Side-chain preferences of a nanobody modelled against a LamG domain

The target was a LamG domain-containing protein from Mesorhizobium, possibly represented here by a single domain.

Target sequence: MLMVNQLAGFGARRPSAGGGGGSDPYFANVVLLLGFEGTNGATSTTDESPSAHSPITFGGNAQIDTSTAAVTSSTSCLVLDTSGDYVSIPDSIDWKLASSNSDQYTIEFWFNPHGNVGGGSWLFGHGDFGDWGWDIDHTQSSGATSALSFNYSSNGSSRTTHDFLNLTISLDTWHFVAISKNSSGKIRAWLDGTLLGSYTPADSSINNSTKALEIGRFIGVTNANSRLDEIRITKGVCRYDVDTSITVPTAAFPRS

The starting binder was a 117-residue nanobody: QVQLVESGGGLVQSGDSLRLSCTASGRTDEPIYTGWYRQAPGKRRELVADIFYNGFKEYADSVKGRFTISRDNTKDTVYLQMNSLKPEDTAVYYCNALYFKDGLRYWGKGTQVTVSS

Structure prediction before any mutation:
């Protein structure tokens, strides 16, 4: 990856005028960037990453919702309800987040689980039965606690599951999630800046599933019932290589 | 009210077998999946095996080849056949199910499995 500022040398950074009030030194490593900005009820969106994945398909009644946004510099979000809503992004090698224990990645997003219809299930899915990649789900227990799970497969046929149980995830409230993997294979997750835990599997590589990357759908299940905003996937970089809390973003991620 | 009730735990010797059962009540629909989790003292709860609505099965690497998950829909029961038990298999085993209609996850209260050397 070449950064624009490499030709200008170390001490001469090009100013950014991006929507987040700055630049991202790792923008060239961003393989997905979805801000869901648009007109209320719109059924299209643009991947603002350098990868520019297209077409992005809105399924069911998935749409842009201007009633709320995760951060003050964002004006709209994606809304998914329980009626079969999802967003589909074509399969790409970009979803194979790691080929080895030394490869690094970061997944970041905001979500807002909706109302009295329970929690969602799958927020992200790459794979299907016997062709697994990775997935992230949010579930509620009947006792009102939540769980987040990050699951992945190195071989495509079986998954390593990483459950973070007994969480408090308030409904109708924006929550920030970050998941990172460092160069030693250590995977960590945060909710609203708080470290949920870590795990260092023997094999942290991820199978290259042949399926689309989908938001709100996995294995034929479309019950996410959430809003999402500011999705950023960074490949080759572990943005949070710490065992402490992290700073929760207050603005939309940079677009440059 | 949904209940998941585990049974079949106990104290056994290394190399023995046990069969755990998880029976669901209070629902008429099939779950998205039913799974067995276990938690040893001082450890996190971990997935052991699960079975999905279409019959697809998954196993943790540590139990693959020794444990078998199966389902009897006429009895709303999921079984975990545990062969060649090792002291490392000692844990409380929990049943877990996630359902299509409400997206809620239900847990049983667990059954103790103890494998002596």
């Amino acid at each position: 990856m070449l950064m624009v500022n490499q030709l200008a040398g170390f001490g001469a950074r090009r100013p950014s005028a991006g929507g987040g009030g700055g630049s991202d030194p790792y923008f060239a490593n961003v393989v997905l960037l979805l801000g869901f900005e648009g007109t209320n009820g719109a059924t299209s969106t643009t991947d603002e990453s350098p990868s520019a994945h297209s077409p992005i398909t809105f399924g069911g009644n998935a749409q842009i919702d201007t009633s709320t946004a995760a951060v003050t510099s964002s004006t709209s979000c994606l809304v998914l309800d329980t009626s079969g809503d999802y967003v589909s992004i074509p399969d790409s090698i970009d979803w194979k987040l790691a080929s080895s224990n030394s490869d690094q990645y970061t997944i970041e997003f905001w979500f807002n689980p909706h109302g009295n219809v329970g929690g969602g299930s799958w927020l992200f899915g790459h794979g299907d039965f016997g062709d697994w990649g990775w997935d992230i789900d949010h579930t509620q227990s009947s006792g009102a606690t939540s769980a987040l799970s990050f699951n992945y497969s190195s071989n495509g046929s079986s998954r390593t599951t990483h459950d973070f149980l007994n969480l408090t995830i308030s409904l109708d409230t924006w929550h920030f999630v970050a998941i990172s993997k460092n160069s030693s294979g250590k995977i960590r997750a945060w909710l609203d800046g708080t470290l949920l835990g870590s795990y260092t599997p023997a094999d942290s590589s991820i199978n290259n599933s042949t399926k689309a990357l989908e938001i709100g759908r996995f294995i034929g299940v479309t019950n996410a019932n959430s809003r999402l905003d500011e999705i950023r996937i960074t490949k080759g970089v572990c943005r949070y290589d710490v065992d402490t809390s992290i700073t929760v973003p207050t603005a939309a991620f940079p677009r440059s | 009210q949904v209940q998941l009730v585990e049974s079949g735990g106990g104290l056994v010797q290394s190399g023995d077998s046990l069969r755990l059962s998880c029976t669901a009540s209070g629902r008429t629909d099939e779950p998205i999946y039913t799974g067995w989790y276990r938690q040893a003292p001082g450890k996190r709860r971990e997935l052991v095996a699960d079975i999905f609505y279409n019959g697809f099965k998954e196993y943790a690497d540590s139990v693959k080849g020794r444990f078998t998950i199966s389902r009897d829909n006429t009895k709303d029961t999921v079984y975990l056949q545990m062969n060649s038990l090792k002291p490392e298999d000692t844990a409380v085993y929990y049943c877990n199910a996630l359902y299509f209609k409400d997206g809620l996850r239900y847990w049983g209260k667990g059954t103790q499995v103890t494998v002596s050397s």

The site spanned several target strands and their neighbouring loops, combining aromatic residues (Trp122, Phe129, Trp132) with charged ones (Asp137, Arg159, Asp163). Numbering is sequential along each chain and follows no antibody scheme. All structures and binding effects were model predictions, and experiments might show otherwise. Each design was made from, and compared with, the best so far, called the parent.

The first replacement, N54R in the binder's CDR2, was predicted to be severely damaging. Asn54 had rested against target Phe129, whereas the arginine variant could not be placed reliably on the target. A long, charged side chain may have been hard to accommodate there.

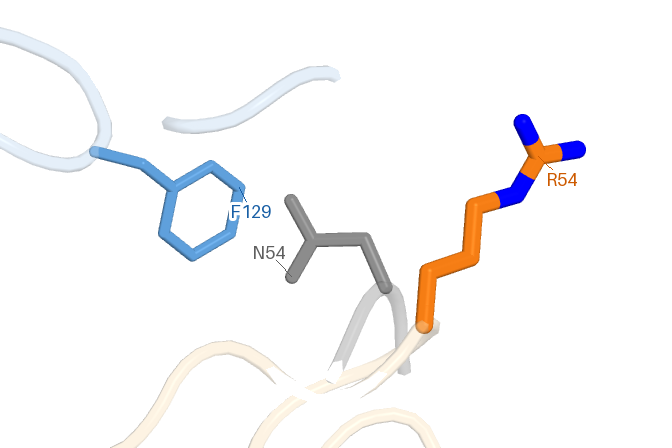
N54R laid onto the parent's pose near target Phe129, with the old side chain gray, the new one orange and target residues blue. Here and below, any dashes link polar atoms that lie close in one sampled model; only those that persist from model to model count as bonds in the text.

R105A, in CDR3, was expected to reduce affinity sharply. Arg105 had formed a salt bridge with target Asp137, hydrogen-bonded and packed with Thr139, and paired its backbone with that of Gln140. No dependable binding mode emerged with alanine, plausibly because a methyl group offers neither charge nor reach.

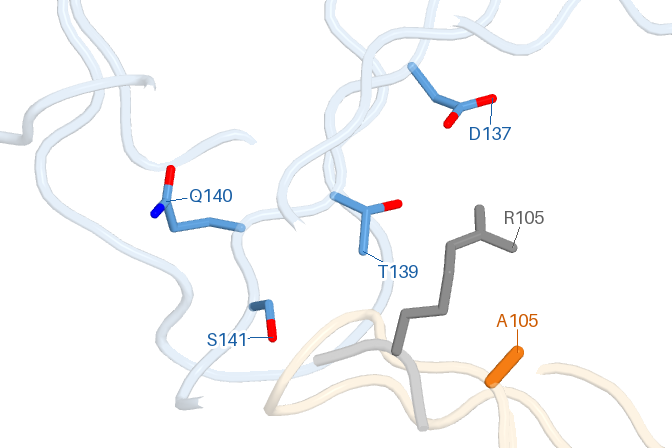
R105A with target Asp137, Thr139, Gln140 and Ser141.

L104I, also in CDR3, was predicted to be advantageous. Leucine had touched target Gln140, while isoleucine also reached Ser141 and Ser142, and binder Gly103 gained a backbone hydrogen bond to Gln140. Although binder Arg45 lost contact with target Leu165, the β-branched side chain may have seated the loop better along this strand. The design became the parent.

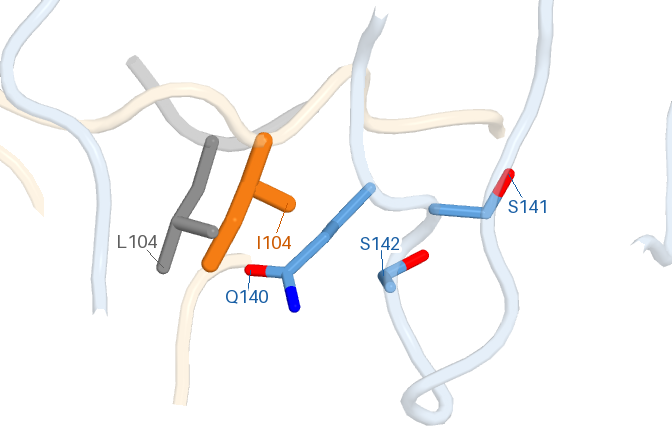
L104I with target Gln140, Ser141 and Ser142.

The CDR3 replacement L98R was predicted to be tolerated, with little net change. Arginine kept leucine's contact with target Trp122 and added a salt bridge to Asp137. Losses elsewhere may have offset this, including the Gly103 backbone bond and a salt bridge from binder Asp50 to target Arg159. The parent was retained.

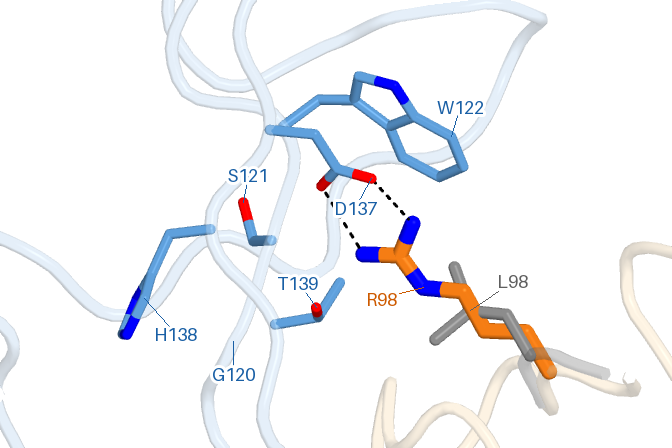
L98R with target Ser121, Trp122, Asp137 and Thr139.

Together, F52I, N54V and F100Y were expected to reduce affinity greatly. In the parent's CDR2, Phe52 had lain against target Phe129, Trp132 and Ile219, and Asn54 against Phe129, while Phe100 in CDR3 had made a backbone hydrogen bond to Gly119. The variant had no reliable pose. Removing the ring at position 52 was a possible cause, but the effects could not be separated.

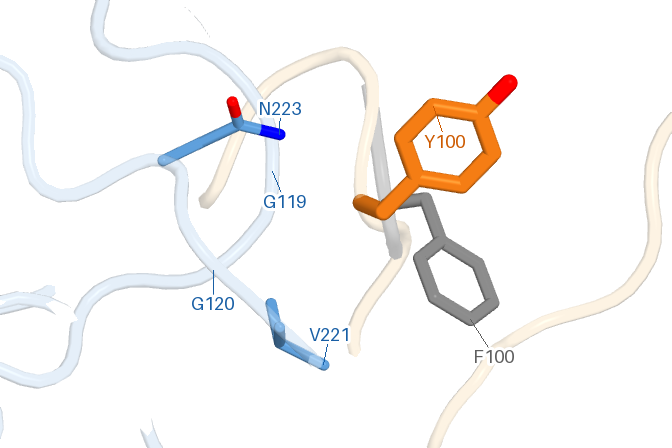
F100Y laid onto the parent's pose near target Gly119, Gly120, Val221 and Asn223.

For F52W alone, the prediction was strongly damaging. Tryptophan kept phenylalanine's partners and additionally touched target Trp122 and Arg159. However, binder Ile32 lost contact with Trp122, and binder Asp61 and Lys64 lost hydrogen bonds to target Ser158 and Ser157. The larger ring may have displaced its neighbours in this parent, although the contacts did not clearly explain so large a penalty.

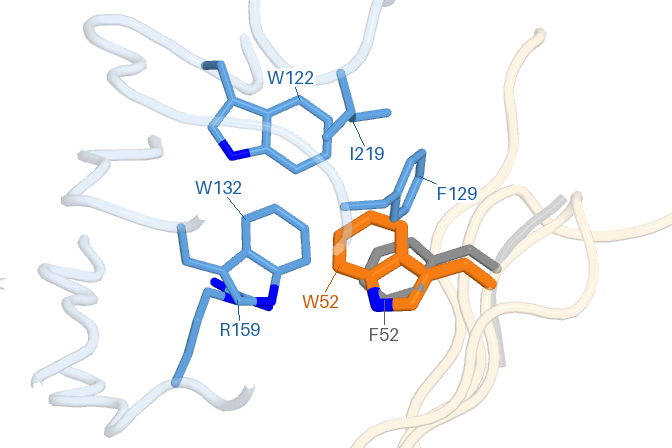
F52W with target Trp122, Phe129, Trp132, Arg159 and Ile219.

Combining F52W, L98R and R105K was expected to enhance affinity. Trp52 now met target Trp122, Phe129 and Ile219, without the Trp132 contact of phenylalanine. Arg98 preserved the packing on Trp122 while adding a hydrogen bond to Ser121 and a salt bridge to Asp137. In the parent, Arg105 had engaged Asp163, Ser149 and the Gln140 backbone; Lys105 gave up the backbone bond, kept the others, and reached Asp137 and Thr139.

Neither F52W nor L98R had helped alone, and R105K was never tried alone, so no single replacement could be credited. The positive charges probably suited the target's aspartates, and the tryptophan's effect appeared to depend on its surroundings. All three were carried forward.

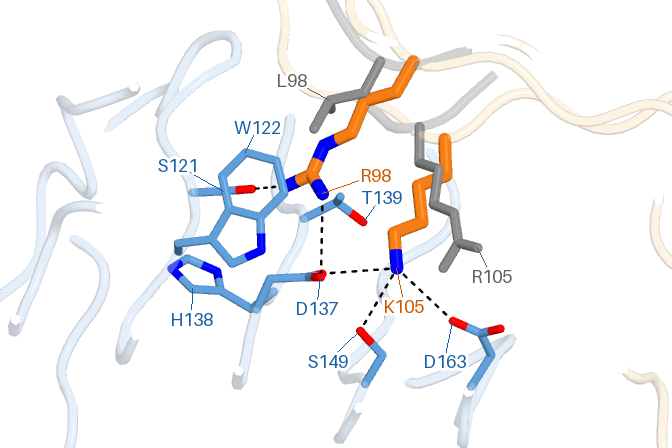
R105K and L98R with target Ser121, Trp122, Asp137, Thr139, Ser149 and Asp163.

A design carrying E58Q, R98F and I104H was predicted to be highly damaging. In CDR2, Gln58 retained the contacts with target Ser158 and the Arg159 backbone, but not glutamate's salt bridge to Arg159. Phe98 lay against Trp122 and Thr139 without arginine's bonds to Ser121 and Asp137, and His104 touched Gln140 where isoleucine had touched Ser141. Lost charge pairing was a reasonable explanation, though no replacement was isolated.

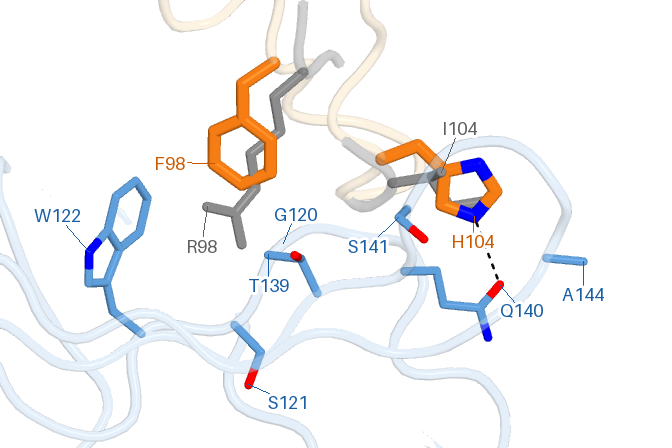
R98F and I104H with target Ser121, Trp122, Thr139, Gln140 and Ser141.

I32L in CDR1, with K101S and G103L in CDR3, was predicted to be advantageous. Position 32 moved from target Gly119 to Trp122. Lys101 had only grazed Gly118 and Gly119, and serine made no lasting contact. Gly103 had been similarly peripheral, whereas Leu103 nestled against Ser121, Val221 and Asn223 and hydrogen-bonded to Thr139 through its backbone. Added nonpolar packing may have outweighed the loss of the bond from binder Phe100 to target Gly119, but individual contributions remained unknown. This design replaced the parent.

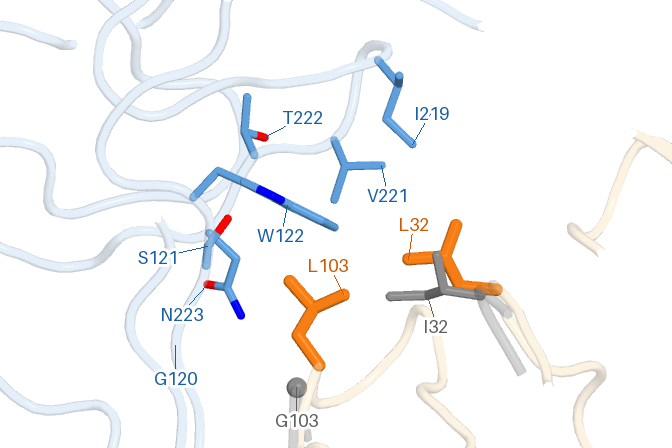
G103L and I32L with target Ser121, Trp122, Val221 and Asn223.

A large reduction in affinity was expected from R98E. Glutamate kept neither arginine's contact with target Trp122 nor its salt bridge to Asp137, and binder Lys105 also lost its bonds to Ser149 and Asp163. Since neutral leucine had earlier served about as well as arginine, repulsion from Asp137 seemed a likelier cause than the missing salt bridge alone.

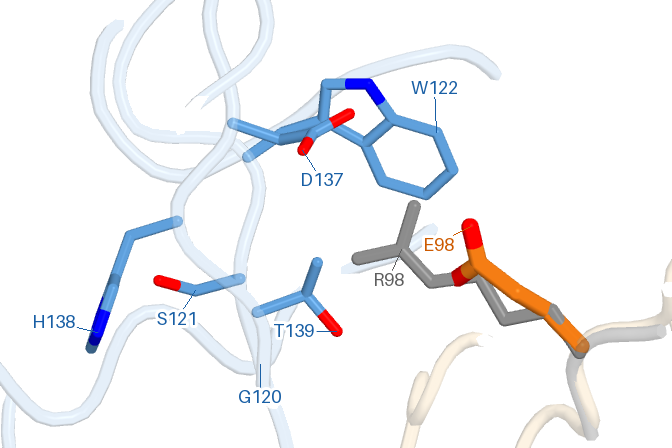
R98E with target Ser121, Trp122, Asp137 and Thr139.

N54T was predicted to be tolerated and left the standing essentially unchanged. Like asparagine, threonine rested on target Phe129. Set beside the arginine result, this suggested that a compact, uncharged side chain fitted the position. The parent kept Asn54.

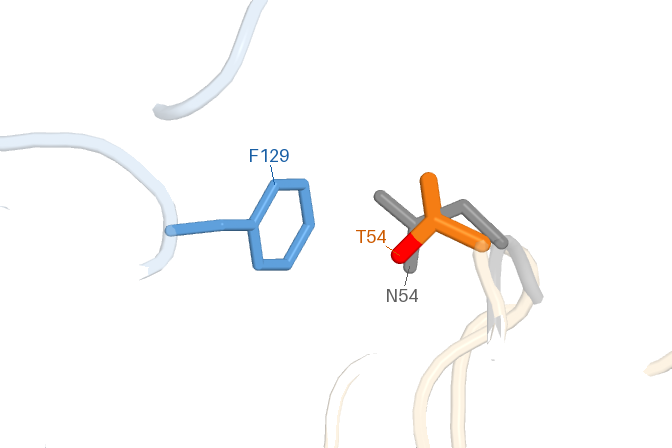
N54T with target Phe129.

The CDR2 replacement F56V was expected to reduce affinity. Phenylalanine had spanned target Phe129, Gly130 and Trp132, but valine reached only Phe129. Binder Glu58 came into contact with Trp132, apparently without making up for the lost aromatic surface, and the design was set aside.

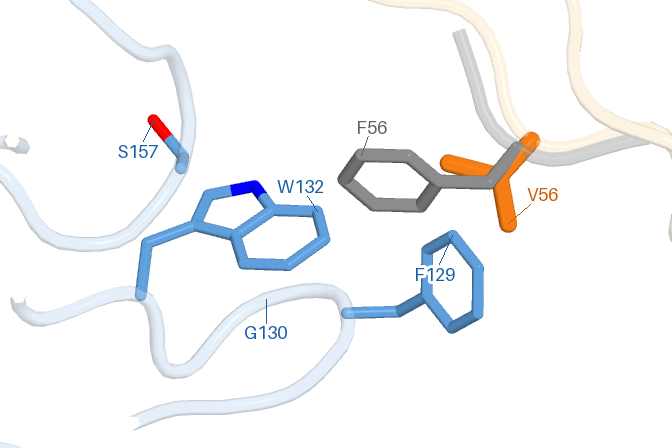
F56V with target Phe129, Gly130, Trp132 and Ser157.

F56L, R98Y and I104G were jointly predicted to be very damaging. They removed the ring covering target Phe129 and Trp132, the charge paired with Asp137, and the side chain lying against Gly118 and Gln140. Glycine might also have loosened CDR3. With no trustworthy pose for the variant, the cause could not be assigned.

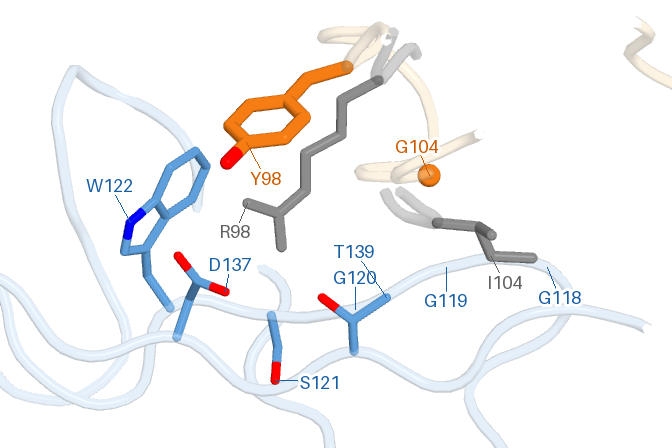
R98Y and I104G with target Gly118, Trp122, Asp137 and Thr139.

Y59K, in CDR2, was predicted to be tolerated, without appreciable gain or loss. Tyrosine had merely brushed target Ser158, and lysine hydrogen-bonded to it through the binder's backbone. This side chain therefore seemed to matter little, and the parent stood.

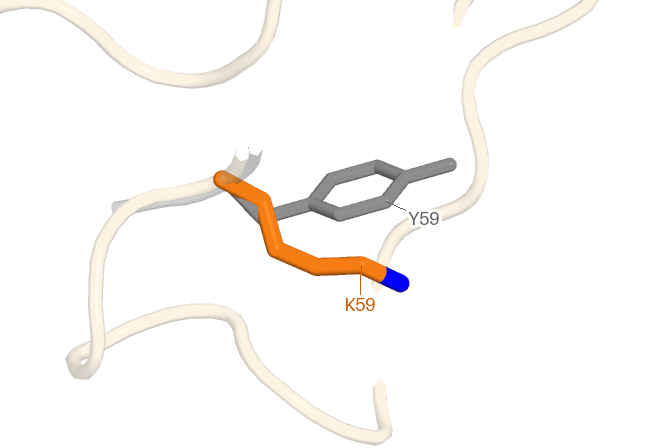
Y59K, with no target residue close enough to be drawn.

R98K was expected to leave affinity about the same. Lysine reproduced arginine's packing on target Trp122 and its salt bridge to Asp137, and added a hydrogen bond to Ser121. Either long, positive side chain appeared suitable, and Arg98 was retained.

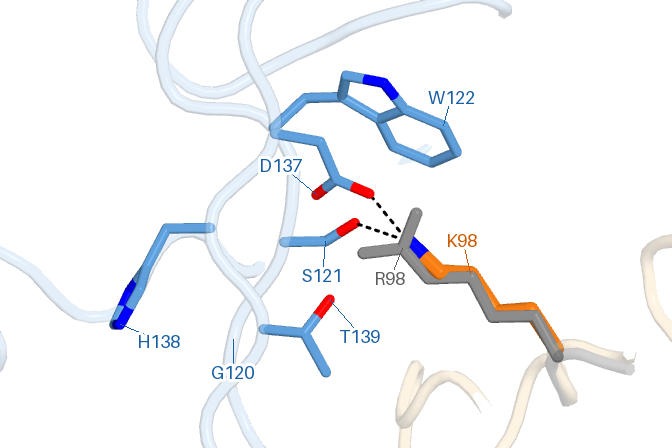
R98K with target Ser121, Trp122, Asp137 and Thr139.

The best design overall carried I32L, F52W, L98R, K101S, G103L, L104I and R105K. Its interface was modelled with confidence, and it was predicted to be far more favorable than the starting nanobody.

Final sequence: QVQLVESGGGLVQSGDSLRLSCTASGRTDEPLYTGWYRQAPGKRRELVADIWYNGFKEYADSVKGRFTISRDNTKDTVYLQMNSLKPEDTAVYYCNARYFSDLIKYWGKGTQVTVSS

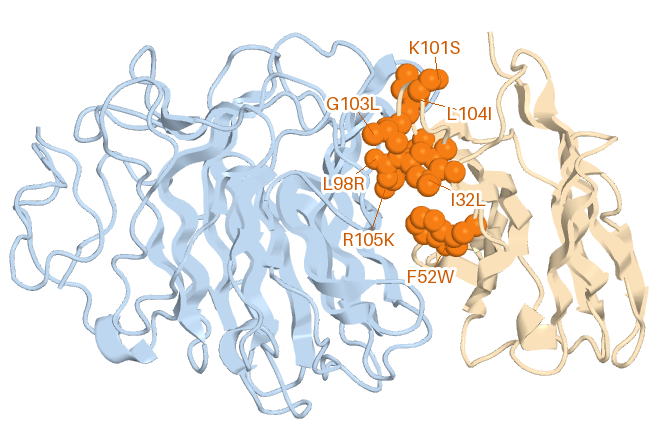
The final complex, with the target pale blue, the binder pale orange and side chains that differ from the start shown as orange spheres.

Overall, the predictions favored a binder that brought positive charge to the target's aspartates and covered its aromatic residues. Binder position 105 called for a long, basic side chain near target Asp137 and Asp163. Position 98 accepted leucine, arginine or lysine against Trp122, and isoleucine was preferred to leucine at 104, beside Gln140. In CDR2, they favored phenylalanine at 56 over target Phe129 and Trp132, and a compact polar residue at 54. Leucines at 32 and 103 and an acidic residue at 58, facing target Arg159, were supported only by combined replacements, as was tryptophan at 52, which was predicted to be damaging when introduced alone. The predictions argued against negative charge at 98, arginine at 54, and shortened side chains at 56 or 105.